Nanobody mutations against a DUF2524 domain-containing protein

One arginine on a helix of the target, a DUF2524 domain-containing protein, faces both an acidic and a basic side chain of the starting nanobody. The site around it is mostly helical, with a stretch of loop near the target's C-terminus.

Target sequence: MATRQSIDEFIQKSTETLEFANEQFDLSSRQEHYNEEEFSKAQLMLENTVNELEKLKDVANDQQRERLDRARVQIQSLQNQMILGISYDNE

Starting nanobody: QVQLQESGGGLVQAGGSLRLSCTTSGRTSSYNALSWFRQAPGEEREFVGAINQGGDYTDYADSVKGRFTISRDNAKNTFYLQMNSLKTEDTAVYYCAAGGVLDIRDPEQYDYWGQGTQVTVSS

Backbone model:
């Protein structure tokens, strides 16, 4: 089973990835001169994070799986926005 | 930098309703989640509900499902918590929070917090 510390460490590390990807998506939606290499890197990092998340779910208890499932929703929501080019700012 | 300010708290009778507001300023696109938490005296801060930036995901604590609703007003940079059918156990200081968050229920994930607004529900 994954330890509480190992899940916390994954969430913290993956949050940095999410922040980087959010920044790249924000730049792409506001500027024509965004860095295409950094955008593609962000997409790859999100995909790798989802793959790691799914491996952790295999050894997680029920509470840990709920935390990982919530994290996956946030990652996949951003992945979808990046693919579709849609920002849902201020509804 | 993001700044958050809650308002709308007060005294209300059980069974009543109250709407809290959280006004945001700064770069709102720098975070993916907006949430409400609450803290009663002597208790840990408790998740109430959240909405992500995309608006395609909301979550509520079981204790408030069906009674509380989160909404946004894009024109006013304001985020709301509509509280209906209030109970005395809803008495707490309510905080809005924002951040780059994977676990939207975890208060430690949120970078930006308001000062809090007191809600008191009397019987």
């Amino acid at each position: 089973m994954a330890t509480r510390q190992s899940i916390d460490e994954f969430i913290q590390k993956s949050t940095e990835t999410l922040e980087f990807a959010n920044e790249q998506f924000d730049l792409s939606s506001r500027q024509e001169h965004y860095n295409e290499e950094e955008f593609s890197k962000a997409q790859l990092m999100l995909e790798n994070t989802v793959n790691e998340l799914e491996k952790l779910k295999d050894v997680a208890n029920d509470q840990q799986r709920e935390r990982l499932d919530r994290a996956r929703v946030q990652i996949q929501s951003l992945q979808n926005q990046m693919i579709l080019g849609i920002s849902y700012d201020n509804e | 930098q993001v700044q958050l300010q809650e308002s709308g708290g007060g005294l209300v009778q059980a069974g009543g309703s109250l709407r809290l507001s959280c006004t945001t300023s700064g770069r709102t696109s720098s975070y993916n989640a907006l949430s409400w938490f609450r803290q009663a005296p002597g208790e840990e801060r408790e998740f109430v509900g959240a909405i992500n930036q995309g608006g395609d995901y909301t979550d509520y604590a079981d204790s408030v499902k069906g009674r509380f609703t989160i909404s946004r007003d894009n024109a006013k940079n304001t985020f709301y918590l509509q509280m209906n059918s209030l109970k005395t156990e809803d008495t707490a200081v309510y905080y809005c929070a924002a951040g780059g968050v994977l676990d939207i229920r975890d208060p430690e994930q949120y970078d930006y917090w308001g000062q809090g607004t007191q809600v008191t529900v009397s019987s």

All structures and binding outcomes here are computer predictions, not measurements. Each round makes one mutation in the parent sequence, meaning the best design so far. Residues are numbered sequentially along each chain, not by an antibody scheme.

1. The binder's S29, in CDR1, rests against target D26. Would S29N be an upgrade for predicted binding? No, it is more of a wash, and the parent sequence stays. The asparagine keeps that contact and hydrogen-bonds to the target's own S29, while binder N74 meets target Y88. The new bond may merely replace one to water.

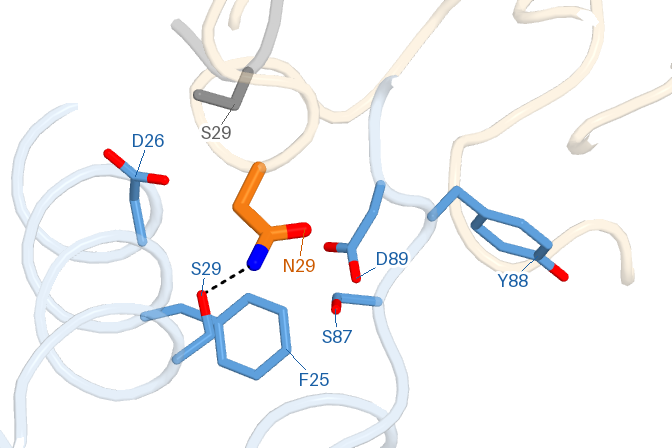
S29N near target D26, S29 and Y88, with the old side chain in gray, the new one in orange and target residues in blue. Here and below, any dashes link polar atoms that lie close in one sampled model; the discussion ignores those that don't recur across predictions.

2. In CDR3, binder L102 nestles among target S14, T15, L18, A71 and I75. Does L102Y improve on the parent sequence? No, predicted binding declines sharply, and leucine stays. The variant cannot be placed on the target with confidence. A rigid ring tipped with a hydroxyl is probably too large for this mostly nonpolar pocket between helices.

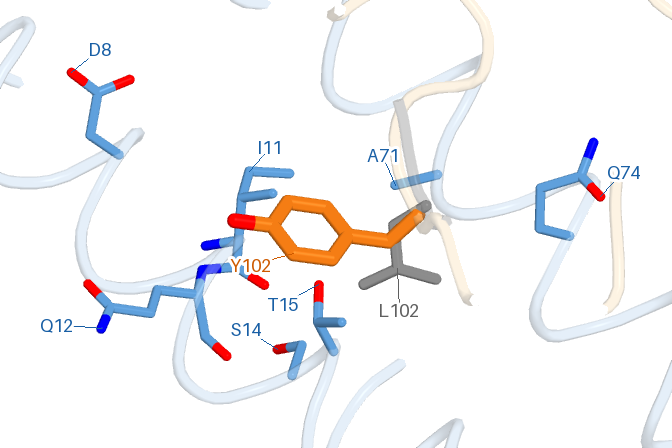
L102Y overlaid on the parent's pose, near target I11, S14, T15 and A71.

3. L102I exchanges the same leucine, with its contacts on two target helices, for an isomer. How does this mutation rate? It is predicted to be very harmful and is dropped. No reliable pose emerges. Isoleucine matches leucine in size and hydrophobicity but branches closer to the backbone, which suggests that shape matters here.

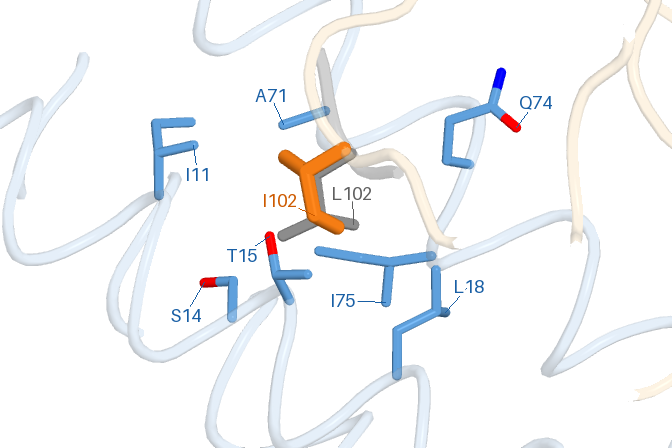
L102I among target S14, T15, L18, A71 and I75.

4. Binder Q109, in CDR3, hydrogen-bonds to target T15. Is Q109Y bad news? Yes, predicted binding is weaker, so glutamine remains. Tyrosine trades the hydrogen bond for contact with target I11, and binder D103 loses its salt bridge to target R70. The bulky ring may nudge CDR3 into a less favorable fit.

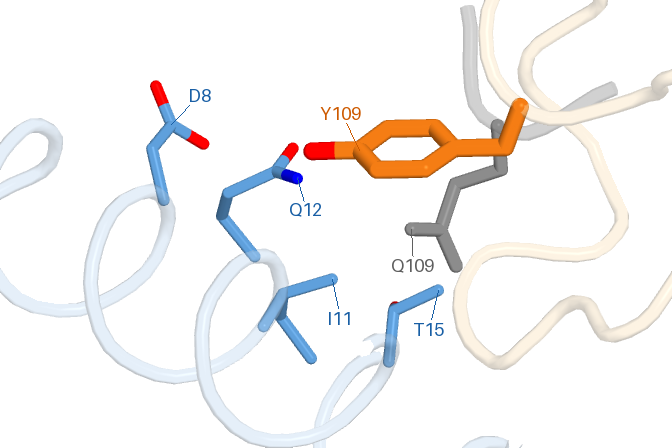
Q109Y beside target I11, Q12 and T15.

5. L102T puts a small, polar side chain where leucine touches target L18, A71, I75 and their neighbors. How does that change binding? It severely erodes predicted binding and is not kept. The modelled complex is too uncertain to supply contacts. Threonine would probably underfill the pocket while bringing a hydroxyl against nonpolar side chains.

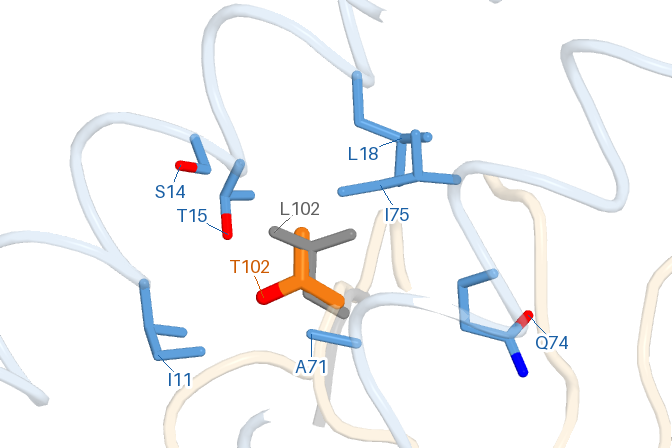
L102T superimposed on the parent's pose, with target T15, L18, A71 and I75.

6. Binder Q53, in CDR2, only grazes target D89. Does Q53K help, hurt or make no difference? It is neutral in the prediction, and the parent sequence stands. Lysine just brushes target N22, so its charge seems to find no firm partner. Binder R27 gains a salt bridge to target E23, and binder L102 a backbone hydrogen bond to target A71, without evident benefit.

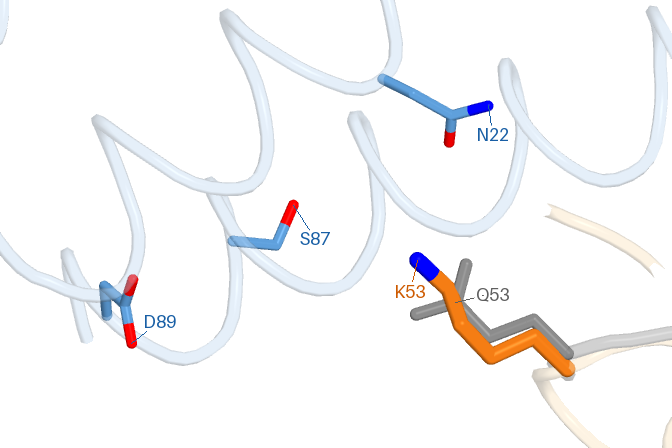
Q53K with target N22, S87 and D89.

7. Suppose L102K replaces the leucine lodged among target S14, T15, L18, A71 and I75. Would that be an upgrade? No, it is a large predicted downgrade and is discarded. The nanobody has no dependable placement. Burying a charge without a counter-charge is costly, and none of the leucine's partners is acidic, which likely contributes.

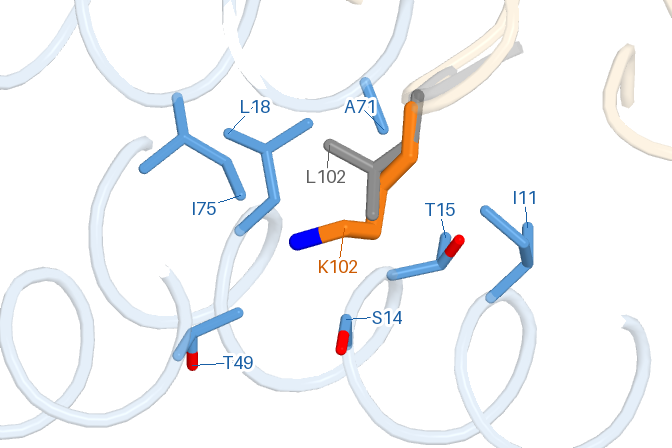
L102K laid onto the parent's pose, among target S14, L18, A71 and I75.

8. The binder's D59, in CDR2, makes only marginal contact with target R70. Does binding improve with D59G? No, predicted binding falls steeply, and aspartate is retained. No trustworthy pose results, and so slight a contact does not explain the loss. The acid may attract the arginine from a distance, or glycine may loosen the strand supporting CDR2.

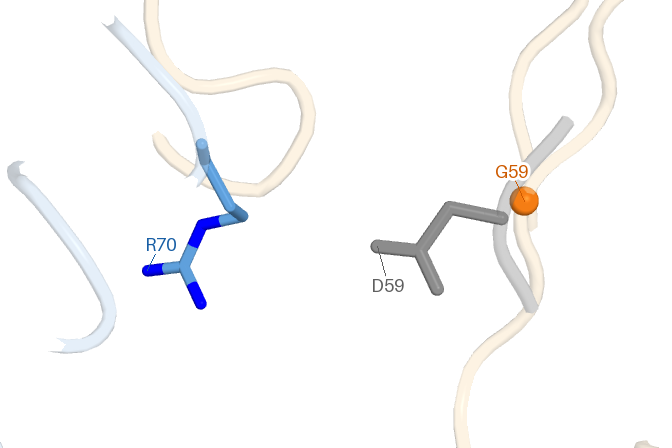
D59G overlaid on the parent's pose, opposite target R70.

9. Q109H replaces the glutamine that hydrogen-bonds to target T15. How does it rate for predicted binding? It is most likely neutral, and the parent sequence is unchanged. Histidine skims target I11, while binder S29 gains contact with target D89 and binder L102 with target Q74. Binder D56 loses its bond to target S77, and binder D103 its bridge to target R70. These shifts may cancel, and the ring may be easier to accommodate than tyrosine's.

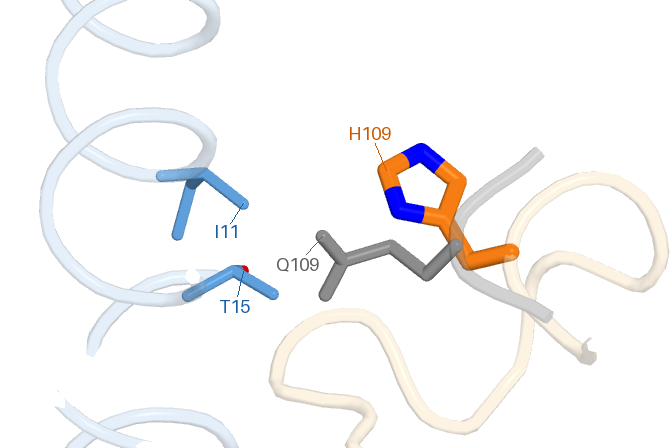
Q109H next to target I11 and T15.

10. Binder G100, in CDR3, scarcely reaches target T15, L18 and E19. Is G100N bad news? No, it is good news for predicted binding, and this variant becomes the parent sequence. Asparagine lies against target E19. It plausibly fills space that glycine leaves empty, and it may also make the loop less flexible.

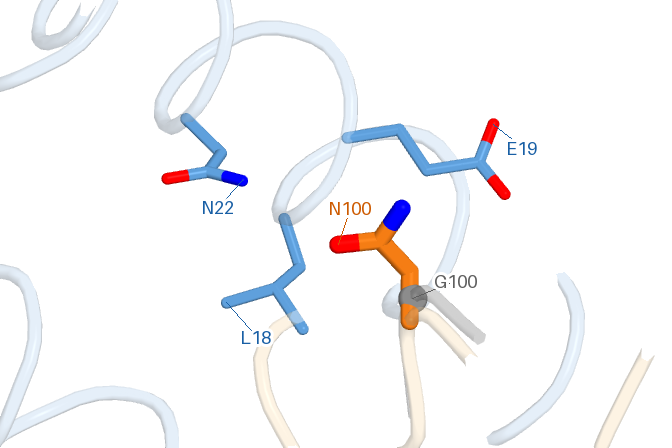
G100N facing target L18, E19 and N22.

11. In CDR3, binder R105 leans on target R70, although both are positively charged. What does R105G do to binding? It weakens predicted binding, so arginine stays. Glycine makes no lasting contact, binder D103 loses its bridge to target R70, and binder I104 parts from target Q74. The arginine's packing and support of the loop apparently outweigh any repulsion.

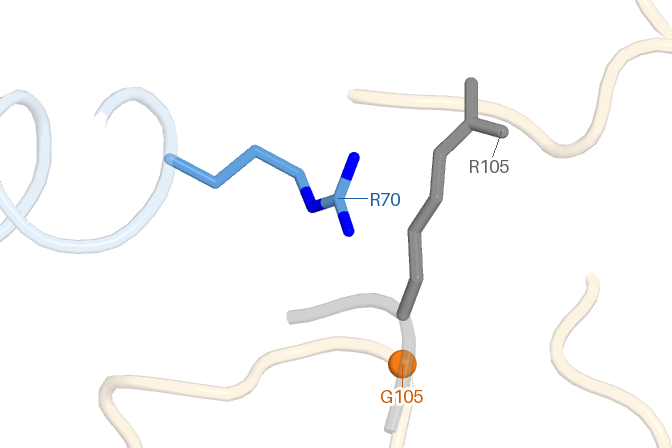
R105G alongside target R70.

12. Binder D56, in CDR2, hydrogen-bonds to target S77. Does D56R help, hurt or do neither? It hurts predicted binding badly and is set aside. Arginine gives up the bond and lies against target Y88. The same bond disappears in round 9 at no net cost, so the added length or reversed charge is the likelier cause.

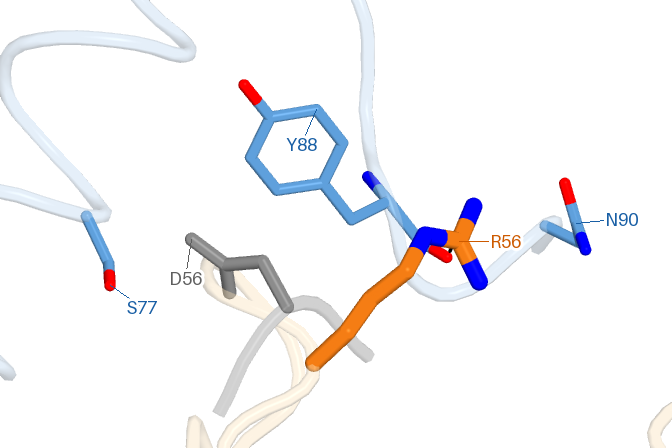
D56R with target S77, Y88 and N90.

13. Binder A33, in CDR1, has no consistent contact with the target. Would A33V be an upgrade? Yes, it is a predicted upgrade and joins G100N in the parent sequence. Valine reaches target Q74, as does binder L102, while target R70 gains a salt bridge with binder D59 and contact with binder I104. Binder N32, N52 and D103 lose their polar links to target Q74, S77 and R70, respectively. The extra bulk seems to resettle the loops into closer packing that more than repays those losses.

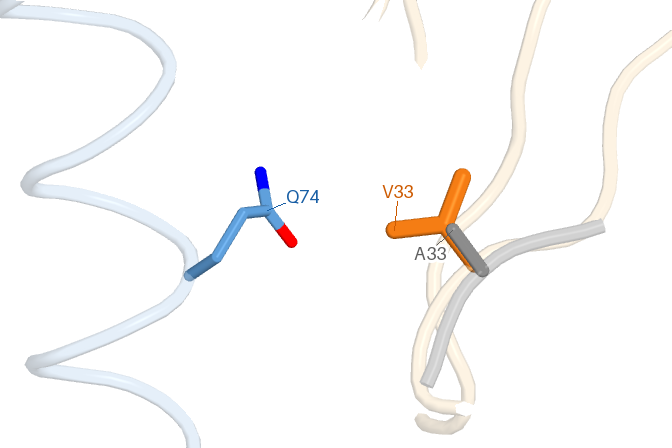
A33V beside target Q74.

14. Binder N100 now touches target E19 and hydrogen-bonds to target N22. Does N100P improve on the parent sequence? No, predicted binding is on a par, and asparagine carries forward. Proline keeps the packing without the hydrogen bond. Their advantage over glycine may therefore come from filling space or restraining the backbone.

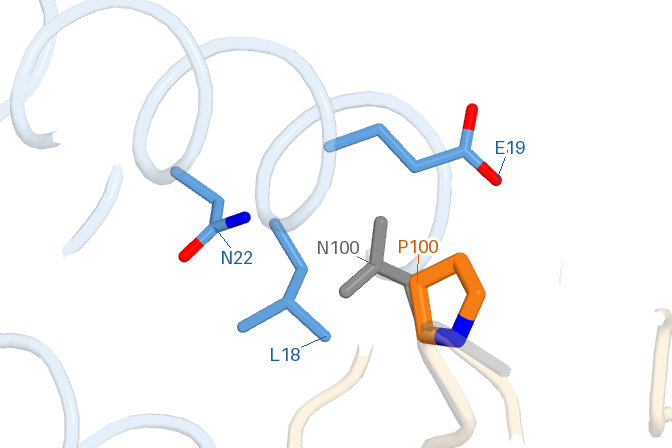
N100P near target L18, E19 and N22.

15. In CDR3, binder D103 sits against target I11 and forms a salt bridge with target R67. How does D103W rate? It is very harmful to predicted binding and goes no further. The variant's position on the target is uncertain. Tryptophan removes the charge and adds much bulk beside binder L102, and either change could be responsible.

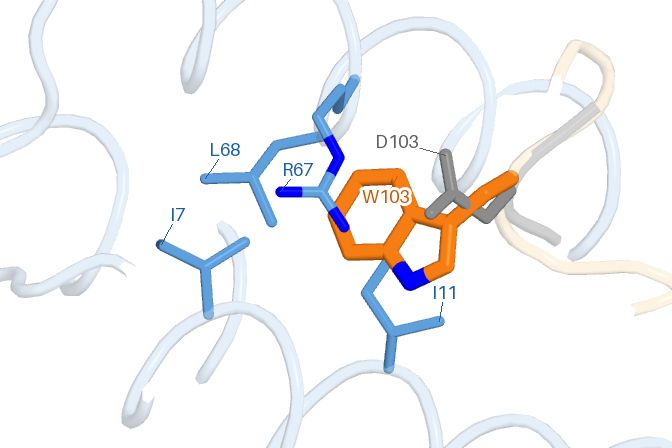
D103W superimposed on the parent's pose, with target I7, I11, R67 and L68.

16. Binder S29 still rests on target D26. Is S29A bad news? No, it is neither good nor bad for predicted binding, and serine remains. Alanine holds the same contact, and binder T28 meets target D89. Together with round 1, this suggests that the serine hydroxyl is dispensable and several small side chains will serve.

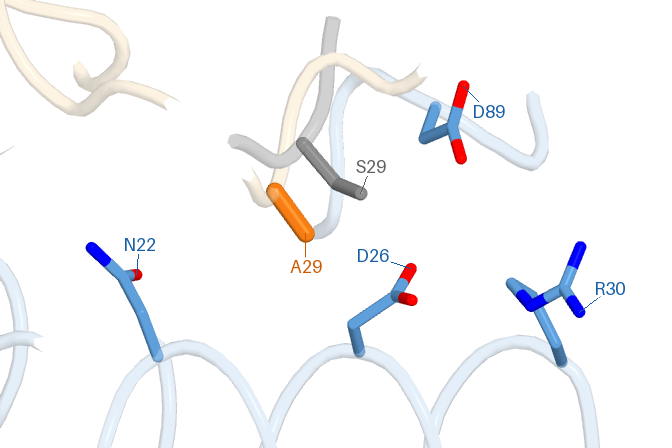
S29A with target N22, D26, R30 and D89.

17. Binder L102 now contacts target Q74 as well as S14, T15, L18, A71 and I75. How does L102F change binding? It erodes predicted binding heavily, and leucine is kept. No convincing pose is found. Phenylalanine lacks tyrosine's hydroxyl yet also fares poorly, which points to the size and shape of the ring.

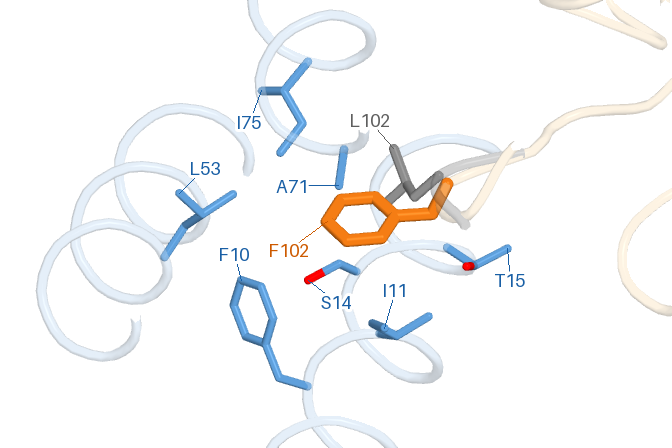
L102F among target I11, S14, T15, A71 and I75.

18. In the current parent sequence, binder Q53 lies against target Y88. Does Q53T help, hurt or leave things level? It helps predicted binding and is carried forward. Threonine itself hardly touches that tyrosine, but binder T28 gains contact with target D89, and binder D56 recovers its hydrogen bond to target S77. The benefit is probably indirect, with a shorter side chain letting CDR1 and CDR2 settle.

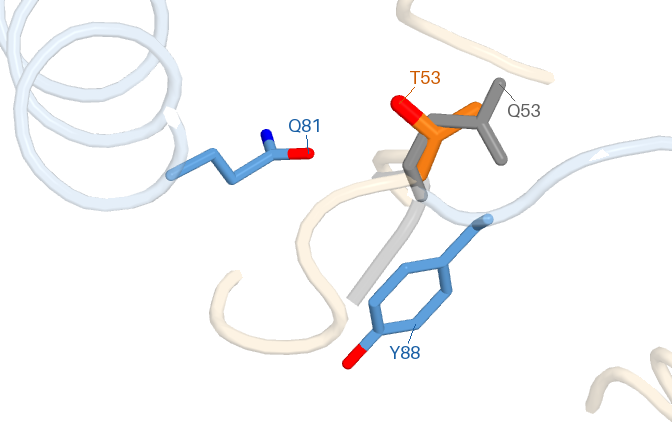
Q53T near target Q81 and Y88.

The best design overall carries A33V, Q53T and G100N, and its predicted binding is far better than that of the starting nanobody.

Final sequence: QVQLQESGGGLVQAGGSLRLSCTTSGRTSSYNVLSWFRQAPGEEREFVGAINTGGDYTDYADSVKGRFTISRDNAKNTFYLQMNSLKTEDTAVYYCAAGNVLDIRDPEQYDYWGQGTQVTVSS

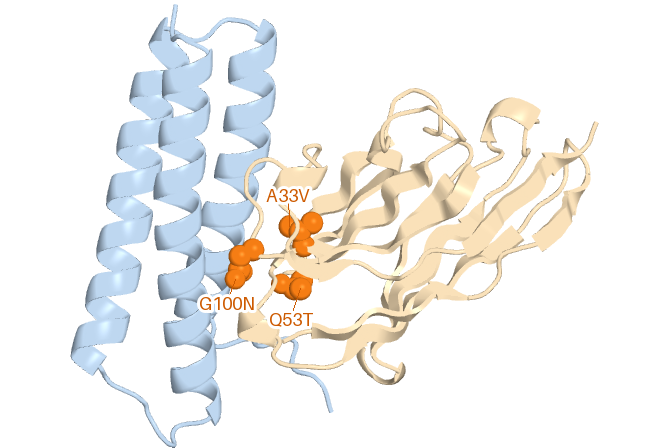
The whole final complex, with the target in pale blue, the binder in pale orange and the side chains of binder V33, T53 and N100 as orange spheres.

The final interface is modelled with confidence, and the predictions most clearly favor leucine at binder position 102, in the pocket lined by target S14, T15, L18, A71, Q74 and I75. Around it they favor acids opposite the target's arginines, with binder D103 pairing with target R67 and binder D59 with target R70. They also favor keeping binder D56 for target S77 and binder R105 against target R70, despite the like charges of that last pair.

Modest side chains do well at the supporting positions. The predictions prefer asparagine or proline at binder position 100, against target E19, and threonine at 53. They prefer valine to alanine at 33, perhaps for shaping the loops, since it is not among the final design's direct contacts. Binder position 29 accepts serine, alanine or asparagine, and 109 accepts glutamine or histidine.

The predictions argue against aromatic, beta-branched or charged replacements for binder L102, against glycine at 59 or 105, and against bulky substitutes for polar contacts, namely arginine at 56, tryptophan at 103 and tyrosine at 109.